# Reading a tryptophan-and-arginine surface with a nanobody

## The site and the starting grip

Let's begin with a tryptophan. It sits on a helix of our target, the lysozyme inhibitor LprI-like N-terminal domain-containing protein from *Rhodomicrobium*, and the next residue in the chain is an arginine. So a broad aromatic face and a positive charge lie side by side, with greasy helix surface close by. The binder is a nanobody, and the question is which side chains suit that mixture.

Target sequence: MRIFFAFFICMAASSHARAEEVRQPLDACLDKAMSTAATVDCIGRDFERNDAELNRIYKTLLEKNSSEDDAQEIRGRLIESQRAWLKFRDTNCNWRGSVMLGGTGEKVIVSGCVNQMTIDRVKELKAD

Starting nanobody sequence: EVQLVESGGGLVQAGGSLRLSCVASGINIKDHGMAWYRQPPGNERDWVATIWGEGKYYADSVKGRFTVSRDNAKNTLYLQMNSLEPEDTATYYCWDINNLIWGQGTLVTVSS

Co-folded model of the target and the binder:
Amino acid sequence: MRIFFAFFICMAASSHARAEEVRQPLDACLDKAMSTAATVDCIGRDFERNDAELNRIYKTLLEKNSSEDDAQEIRGRLIESQRAWLKFRDTNCNWRGSVMLGGTGEKVIVSGCVNQMTIDRVKELKAD
Amino acid sequence: EVQLVESGGGLVQAGGSLRLSCVASGINIKDHGMAWYRQPPGNERDWVATIWGEGKYYADSVKGRFTVSRDNAKNTLYLQMNSLEPEDTATYYCWDINNLIWGQGTLVTVSS
Repeated sequence: MRIFFAFFICMAASSHARAEEVRQPLDACLDKAMSTAATVDCIGRDFERNDAELNRIYKTLLEKNSSEDDAQEIRGRLIESQRAWLKFRDTNCNWRGSVMLGGTGEKVIVSGCVNQMTIDRVKELKAD
Repeated sequence: EVQLVESGGGLVQAGGSLRLSCVASGINIKDHGMAWYRQPPGNERDWVATIWGEGKYYADSVKGRFTVSRDNAKNTLYLQMNSLEPEDTATYYCWDINNLIWGQGTLVTVSS
């Protein structure tokens, strides 16, 4: 956990601590961004967090059925699914960002697309 | 069958405010990346703002003055424009990033 979250947890005893409006780390980064490049960097940092969570969940799923009779087949289907999804995410987002090639919004749309699809995939793989 | 209809444009004095709306049909905007673009007279369309999931992103020229938002129950995308300047004069377009569909645009004219 980042220092922000640990600070709030560690300071739980303060009776005068004012609860800040709960913000996502992306929002806090974006509040300080002074340029499109800084905005893309904020999105990239959020993506790294979501990608780490996706990898954690994916590893859990790979191990879930390891003792089943059909474990190799089940894992193989998951591996193929995840590889196809990664390729689709990257190519789909690149395509959707192309409405104004070379424009200031292109990198924001592409990186925002990649991040949001990763967030959604985390939710999808967590769902029962 | 996807349609986006912008409204709320008009004539406003510099320093004024307007709120643009984009009513969507054929999609649920909560599930889509949505954007605002603008085309100043005689110029190319420029990116203004994007909303995707909880992320809201702005071009440098409008950050701090414009706010993108949506009302999922009304299936409507909004652009609140404050502290308007003559340079904000343009036709404003709603864009569905997922379907690659434009609205027809709404004209905003900012006079000094």

Numbering simply counts along each chain shown, not by an antibody scheme. Every structure here, and every gain, loss or tie, is a computed estimate; nothing has been measured.

The tryptophan is the target's Trp95, and its neighbor is Arg96. In the starting model, nanobody Leu100, in CDR3, covers Trp95, while CDR3 residues Ile97 and Asn98 reach Arg96. CDR2 lies across the target's Leu30, Ile43, Val108 and Gln116. Framework residues Tyr37 and Trp102 hold the target's Met100, and Asp60 bonds to Thr36.

## CDR3 beside Arg96

The first mutant is W95L/I97E, both in CDR3. In the parent, nanobody Trp95 rests against the target's Val99. Ile97 touches Arg96 and Ile109, and its backbone hydrogen-bonds to Arg96.

With W95L/I97E, the nanobody is predicted to hold the target far less firmly, so the parent stays. The model settles on no reliable placement for either new side chain, so there are no contacts to interpret. One inference is that glutamate's charge is costly near greasy Ile109, even with Arg96 close by. The pair alone can't tell us which mutation does the harm.

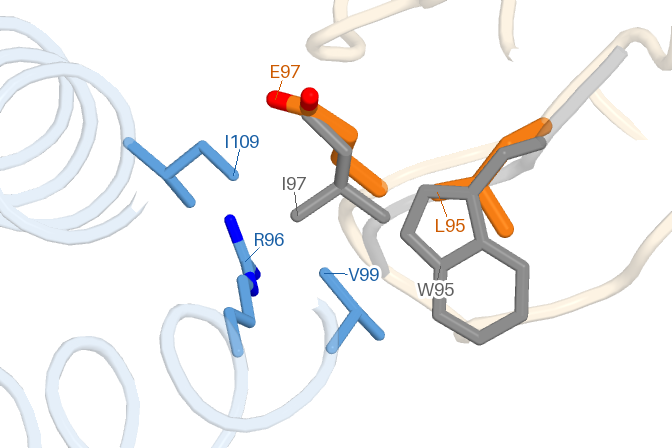
Close-up of W95L/I97E, with the old side chains in gray, the new ones in orange, and the target's Arg96, Val99 and Ile109 in blue. These views use one predicted model apiece and draw its polar contacts as dashes; some don't hold up in repeat predictions, and the text doesn't count them.

## The base of CDR2

Now T50M, at the start of CDR2. The parent's Thr50 only just reaches the target's Ile109.

The predicted affinity conferred by T50M exceeds that of the parent, and Met50 is carried forward. The new side chain lies against the target's Val108 and Ile109. The likely reason is simple: a longer, nonpolar chain covers nonpolar surface that the small, polar threonine leaves open.

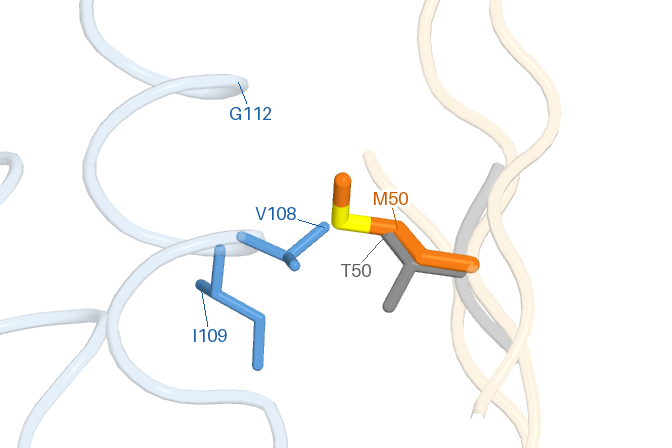
Close-up of T50M with the target's Val108, Ile109 and Gly112.

## CDR3 along the target's helix

W95L returns, this time alone. Nanobody Trp95 still sits against the target's Val99.

Against the parent, the W95L mutant wins on predicted affinity, and Leu95 is carried forward. Leucine keeps the Val99 contact. Around it, nanobody Trp52 gains Gly112, Asn98 gains packing against Arg96, and Leu100 gains Val99. Two hydrogen bonds go: Asp60 to the Thr36 side chain, and the Ile97 backbone to Arg96. Perhaps the smaller leucine lets its neighbors sit closer. The result also casts suspicion on Glu97 for the earlier loss.

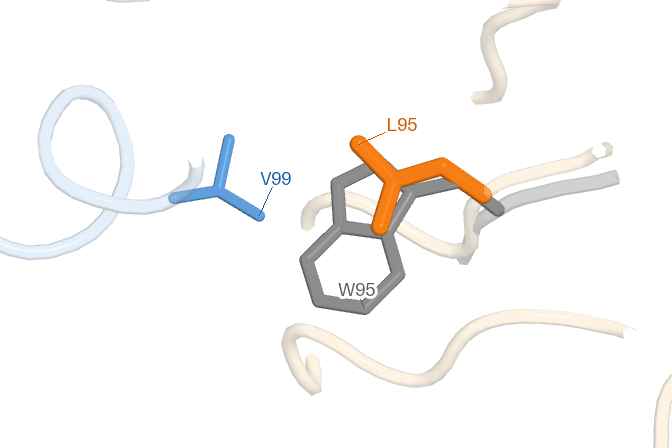
Close-up of W95L with the target's Val99.

Next comes L95F/I97Y. Leu95 contacts the target's Val99, and Ile97 contacts Ile109.

Per the model, L95F/I97Y probably lowers affinity for the target, and the parent stands. Locally, little seems wrong: Phe95 keeps Val99, while Tyr97 touches Val99 and Ile109 and regains the backbone hydrogen bond to Arg96. Elsewhere, though, Trp47 loses a backbone hydrogen bond to Thr104, Trp52 loses Gly112 and Tyr57 loses Thr39. Two bulkier rings may be pushing CDR2 off its best fit, but we can't divide the blame between them.

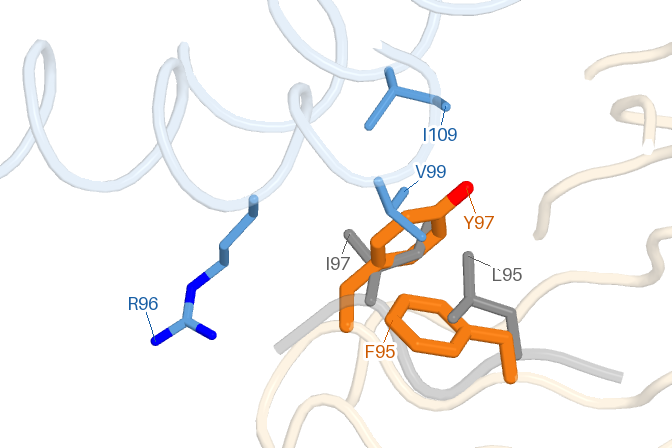
Close-up of L95F/I97Y with the target's Arg96, Val99 and Ile109.

The next mutant, M50Q/L100Y, joins the two loops. Met50 covers the target's Val108 and Ile109; Leu100 covers Trp95, Arg96 and Val99.

Relative to the parent, predicted binding deteriorates badly, and neither mutation is kept. Yet the new contacts look generous. The Gln50 side chain hydrogen-bonds to the backbone of Val108, and Tyr100 hydrogen-bonds to Ser98 and to the backbone of Trp95 and Val99. The contact list doesn't explain the drop. One possibility is that placing polar groups on largely nonpolar surface costs more than these bonds return.

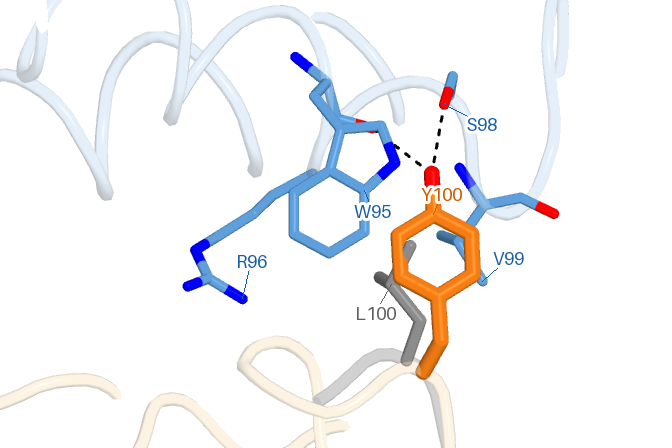
Close-up of L100Y with the target's Trp95, Arg96, Ser98 and Val99.

G53S/L100E also spans both loops. Gly53, in CDR2, lies at the edge of contact with the target's Gln116, while Leu100 still covers Trp95, Arg96 and Val99.

A note on G53S/L100E: it greatly weakens the expected affinity for the target, and the parent remains. Again the modelled position is too uncertain to read contacts from. Glutamate swaps a greasy side chain for a charged one against Trp95 and Val99, which may well hurt despite Arg96 nearby. Still, Ser53 came along too, so its share is unknown.

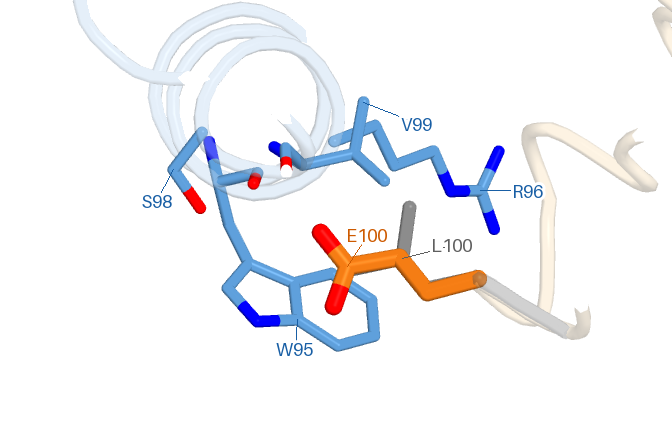
Close-up of L100E, laid onto the earlier design's pose, with the target's Trp95, Arg96, Ser98 and Val99.

## The outer reach of CDR2

Here the mutations are G55W/Y57V. Gly55 has no lasting contact with the target. Tyr57 touches Leu30, Thr39, Ile43 and Val108.

With G55W/Y57V, the nanobody is predicted to hold the target more firmly, and both mutations are carried forward. Trp55 now covers the target's Leu26, Ile43, Gly112 and Asn115 and hydrogen-bonds to Gln116. Val57 keeps Leu30, Thr39 and Ile43 but gives up Val108. Trp47 gains contact and a hydrogen bond with Thr36, and Trp52 gains Ile109, while Asp60 loses Ser35 and its bond to the Thr36 backbone. A large aromatic ring filling empty space is the natural suspect, though the pair is never split.

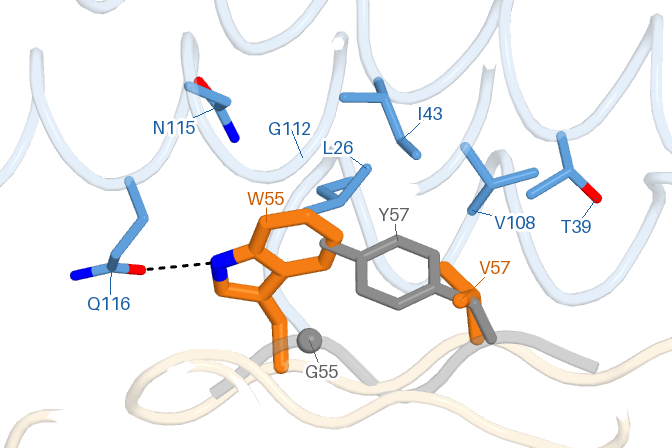
Close-up of G55W/Y57V with the target's Leu26, Thr39, Ile43, Val108, Gly112, Asn115 and Gln116.

Staying in CDR2, we try M50H/W52T. Met50 covers the target's Gly105, Val108 and Ile109; Trp52 covers Ile109, Gly112 and Gln116.

The modelled affinity conferred by M50H/W52T trails that of the parent by a wide margin, so Met50 and Trp52 stay. His50 keeps Val108 and Ile109, but Thr52 keeps only Gln116. Trp47 also loses its hydrogen bond to Thr36, and Trp55 loses Asn115. The shrinkage from tryptophan to threonine probably matters, although histidine's more polar ring may contribute.

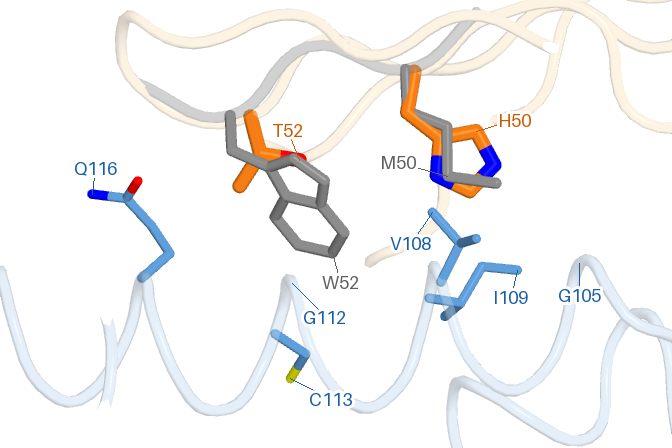
Close-up of M50H/W52T with the target's Gly105, Val108, Ile109, Gly112, Cys113 and Gln116.

## Between the two loops

I97F is a single mutation in CDR3, where Ile97 rests on the target's Ile109.

Against the parent, the I97F mutant loses on predicted affinity, and isoleucine stays. Phe97 still meets Ile109, and Asn98 merely trades a backbone hydrogen bond to Arg96 for one from its side chain. The contacts hardly account for the loss. The larger ring may simply fit less well here.

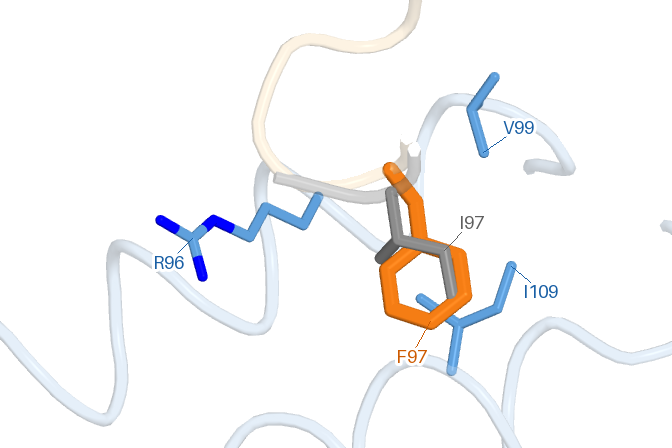
Close-up of I97F with the target's Arg96, Val99 and Ile109.

Then Y58F, in CDR2. Tyr58 comes only marginally near the target's Thr39.

Per the model, Y58F probably does not alter affinity for the target, and the parent keeps its tyrosine. Phe58 has the same marginal approach to Thr39. The hydroxyl that disappears was making no contact with the target, which fits a tie.

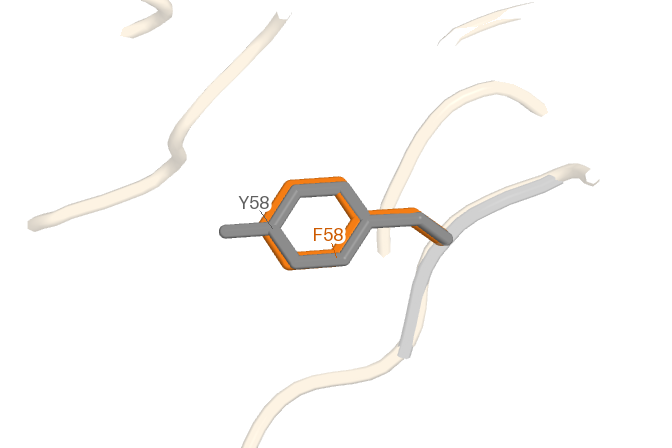
Close-up of Y58F, where no target residue is close enough to be drawn.

W52P/W55R changes both CDR2 tryptophans. Trp52 covers the target's Ile109, Gly112 and Gln116. Trp55 covers Leu26, Ile43, Gly112 and Asn115, and bonds to Gln116.

Relative to the parent, computed binding deteriorates sharply, and both tryptophans stay. No dependable position emerges for Pro52 or Arg55. The likely cost is the loss of two broad aromatic surfaces at once, but the experiment doesn't say which loss matters more.

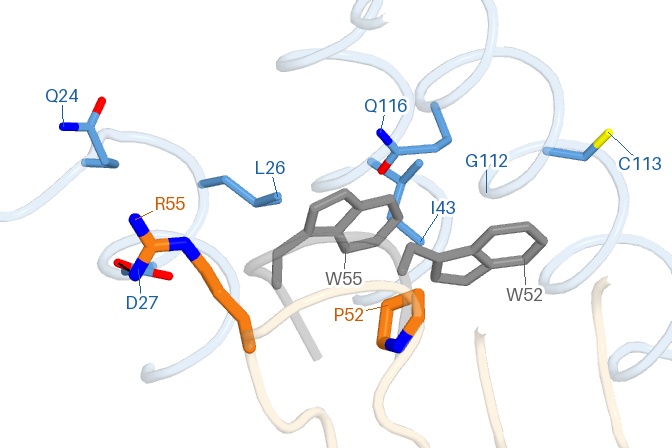
Close-up of W52P/W55R with the target's Gln24, Leu26, Asp27, Ile43, Gly112, Cys113 and Gln116.

In V57Y/L100P, position 57 goes back to its starting tyrosine while CDR3 receives a proline. Val57 touches the target's Leu30, Thr39 and Ile43; Leu100 touches Trp95, Arg96 and Val99.

A note on V57Y/L100P: it greatly weakens predicted affinity for the target, and the parent is unchanged. Tyr57 loses Thr39, and Pro100 loses Arg96. Trp55 picks up Asp27, but Trp47 lets go of Thr36 and Trp52 of Ile109. Proline is smaller than leucine and may cover the Trp95 region less well; the tyrosine's share remains open.

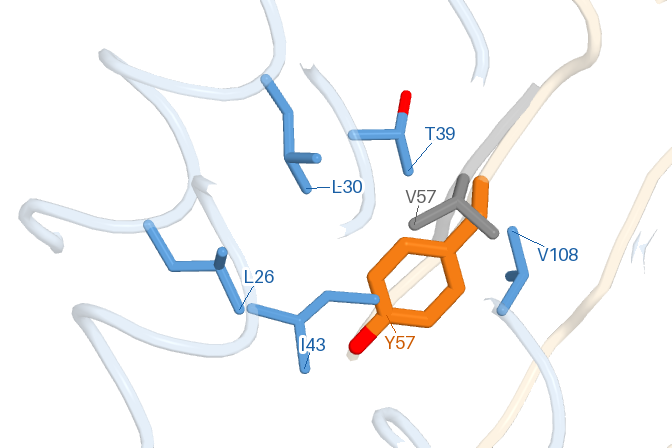
Close-up of V57Y with the target's Leu26, Leu30, Thr39, Ile43 and Val108.

I97D puts a negative charge near Arg96, replacing an isoleucine that rests on the target's Ile109.

With I97D, the nanobody is predicted to hold the target less firmly, and Ile97 stays. Asp97 does move against Arg96, and the Asn98 side chain hydrogen-bonds there too. But contact with Ile109 goes, as do Trp47's contacts with Thr36. The inference is that opposite charges don't repay the cost of placing aspartate in this largely nonpolar spot.

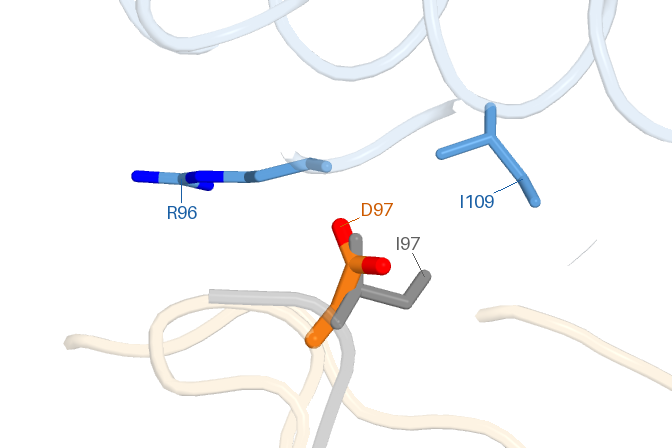
Close-up of I97D with the target's Arg96 and Ile109.

W52F/I97A trims both loops. Trp52 covers the target's Ile109, Gly112 and Gln116, and Ile97 covers Ile109.

The predicted affinity conferred by W52F/I97A roughly equals that of the parent, which is retained. Phe52 keeps Gly112 and Gln116 but loses Ile109, while Ala97 has only a faint approach to Arg96. Trp47 loses Thr36, and Asp60 gains Ser35. Phenylalanine preserves an aromatic face, which may explain the tolerance, though a tie between two mutations can also hide opposing effects.

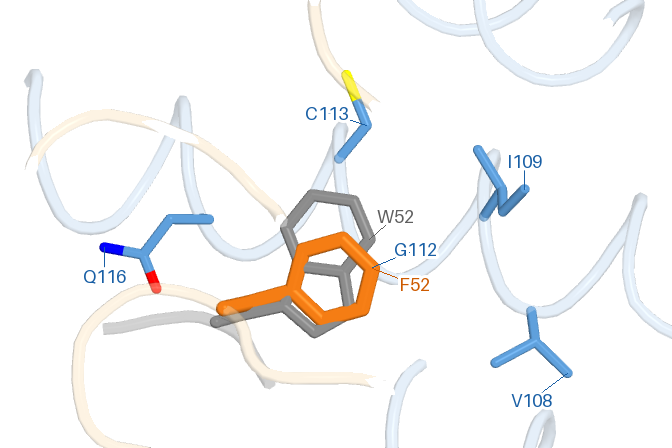
Close-up of W52F with the target's Val108, Ile109, Gly112, Cys113 and Gln116.

L100V is a gentler change at the residue covering the target's Trp95, Arg96 and Val99.

Against the parent, the L100V mutant about ties on predicted affinity, and leucine stays. Val100 keeps all three contacts. Ile97 gains Arg96, while Trp47 loses Thr36. A slightly smaller nonpolar side chain seems able to do the same job.

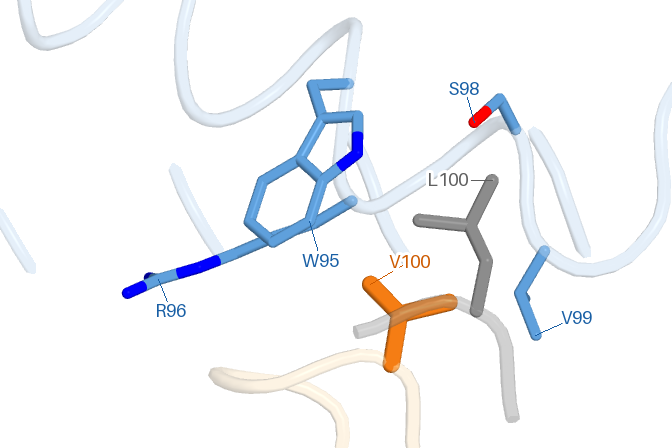
Close-up of L100V with the target's Trp95, Arg96, Ser98 and Val99.

G53Y/I97V adds bulk in CDR2 and trims CDR3. Gly53 is just within reach of the target's Gln116; Ile97 rests on Ile109.

Per the model, G53Y/I97V probably lowers affinity for the target, so neither mutation is kept. Tyr53 gains real contact with Gln116 and a hydrogen bond to Asp120, while Val97 only grazes Arg96 and Ile109. The weakened contact at 97 may offset the gains at 53, but the pair leaves that unresolved.

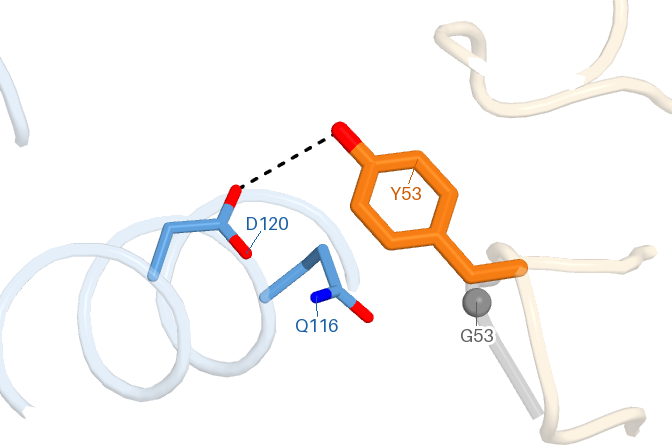
Close-up of G53Y with the target's Gln116 and Asp120.

W55M/L95F revisits two positions. Trp55 covers the target's Leu26, Ile43, Gly112 and Asn115 and bonds to Gln116; Leu95 touches Val99.

Relative to the parent, predicted binding deteriorates, and both residues stay. Met55 keeps Leu26, Gly112, Asn115 and contact with Gln116, but loses Ile43 and the hydrogen bond. Phe95 keeps Val99. Trp47 loses Thr36 and Trp52 loses Ile109. Methionine's smaller, non-aromatic side chain is a plausible weakness, with Phe95 a possible partner in the loss.

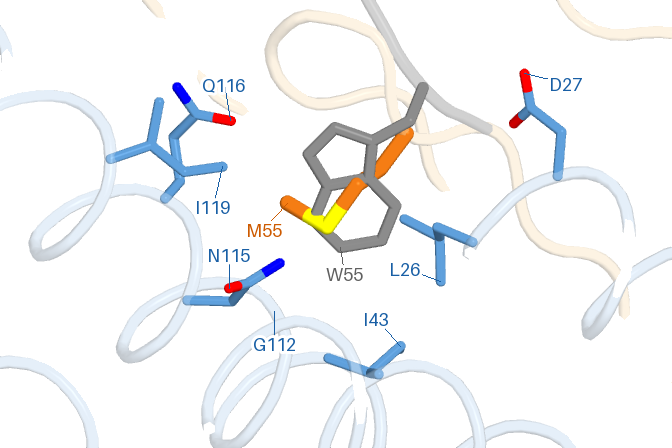
Close-up of W55M with the target's Leu26, Asp27, Ile43, Gly112, Asn115, Gln116 and Ile119.

## The assembled interface

The best design is therefore the parent carrying T50M, W95L, G55W and Y57V. Its binding is predicted to be far better than that of the starting nanobody.

Final nanobody sequence: EVQLVESGGGLVQAGGSLRLSCVASGINIKDHGMAWYRQPPGNERDWVAMIWGEWKVYADSVKGRFTVSRDNAKNTLYLQMNSLEPEDTATYYCLDINNLIWGQGTLVTVSS

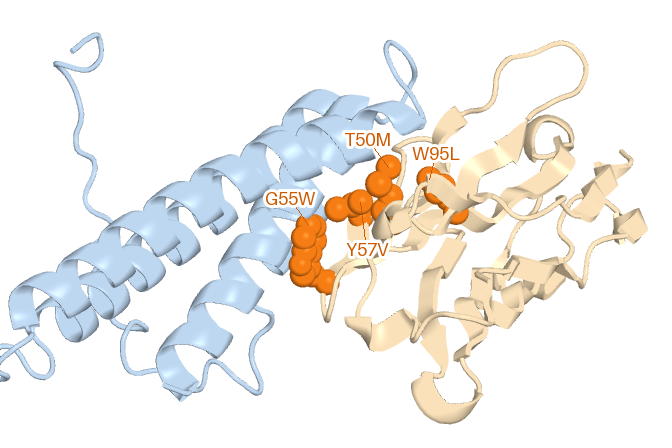
The whole final complex, with the target in pale blue, the nanobody in pale orange, and the side chains that differ from the start as orange spheres.

## What this target wants from a binder

The predictions favor a mostly nonpolar grip with aromatic breadth in CDR2. Position 50 wants a long, greasy side chain such as methionine against the target's Val108 and Ile109; glutamine and histidine appear only in losing pairs. Position 52 favors an aromatic ring, with phenylalanine tolerated in a tied pair. Position 55 favors tryptophan, which spans Leu26 to Gln116, and valine at 57 works alongside it, though those two were never tested apart.

In CDR3, leucine at 95 is the clearest lesson, since it beats tryptophan on its own. Position 97 favors isoleucine: phenylalanine and aspartate each lose alone, while alanine passes only in a tied pair. Position 100, over the target's Trp95, accepts leucine or valine, whereas glutamate, tyrosine and proline all sit in losing pairs.

What should we avoid? Chiefly, acidic side chains aimed at Arg96 from 97 or 100, where the attraction never pays off in these predictions. Be wary, too, of counting contacts: several mutants gain hydrogen bonds and still lose. Trp47's contacts with Thr36 vanish in ties as well as losses, so they are a poor guide by themselves.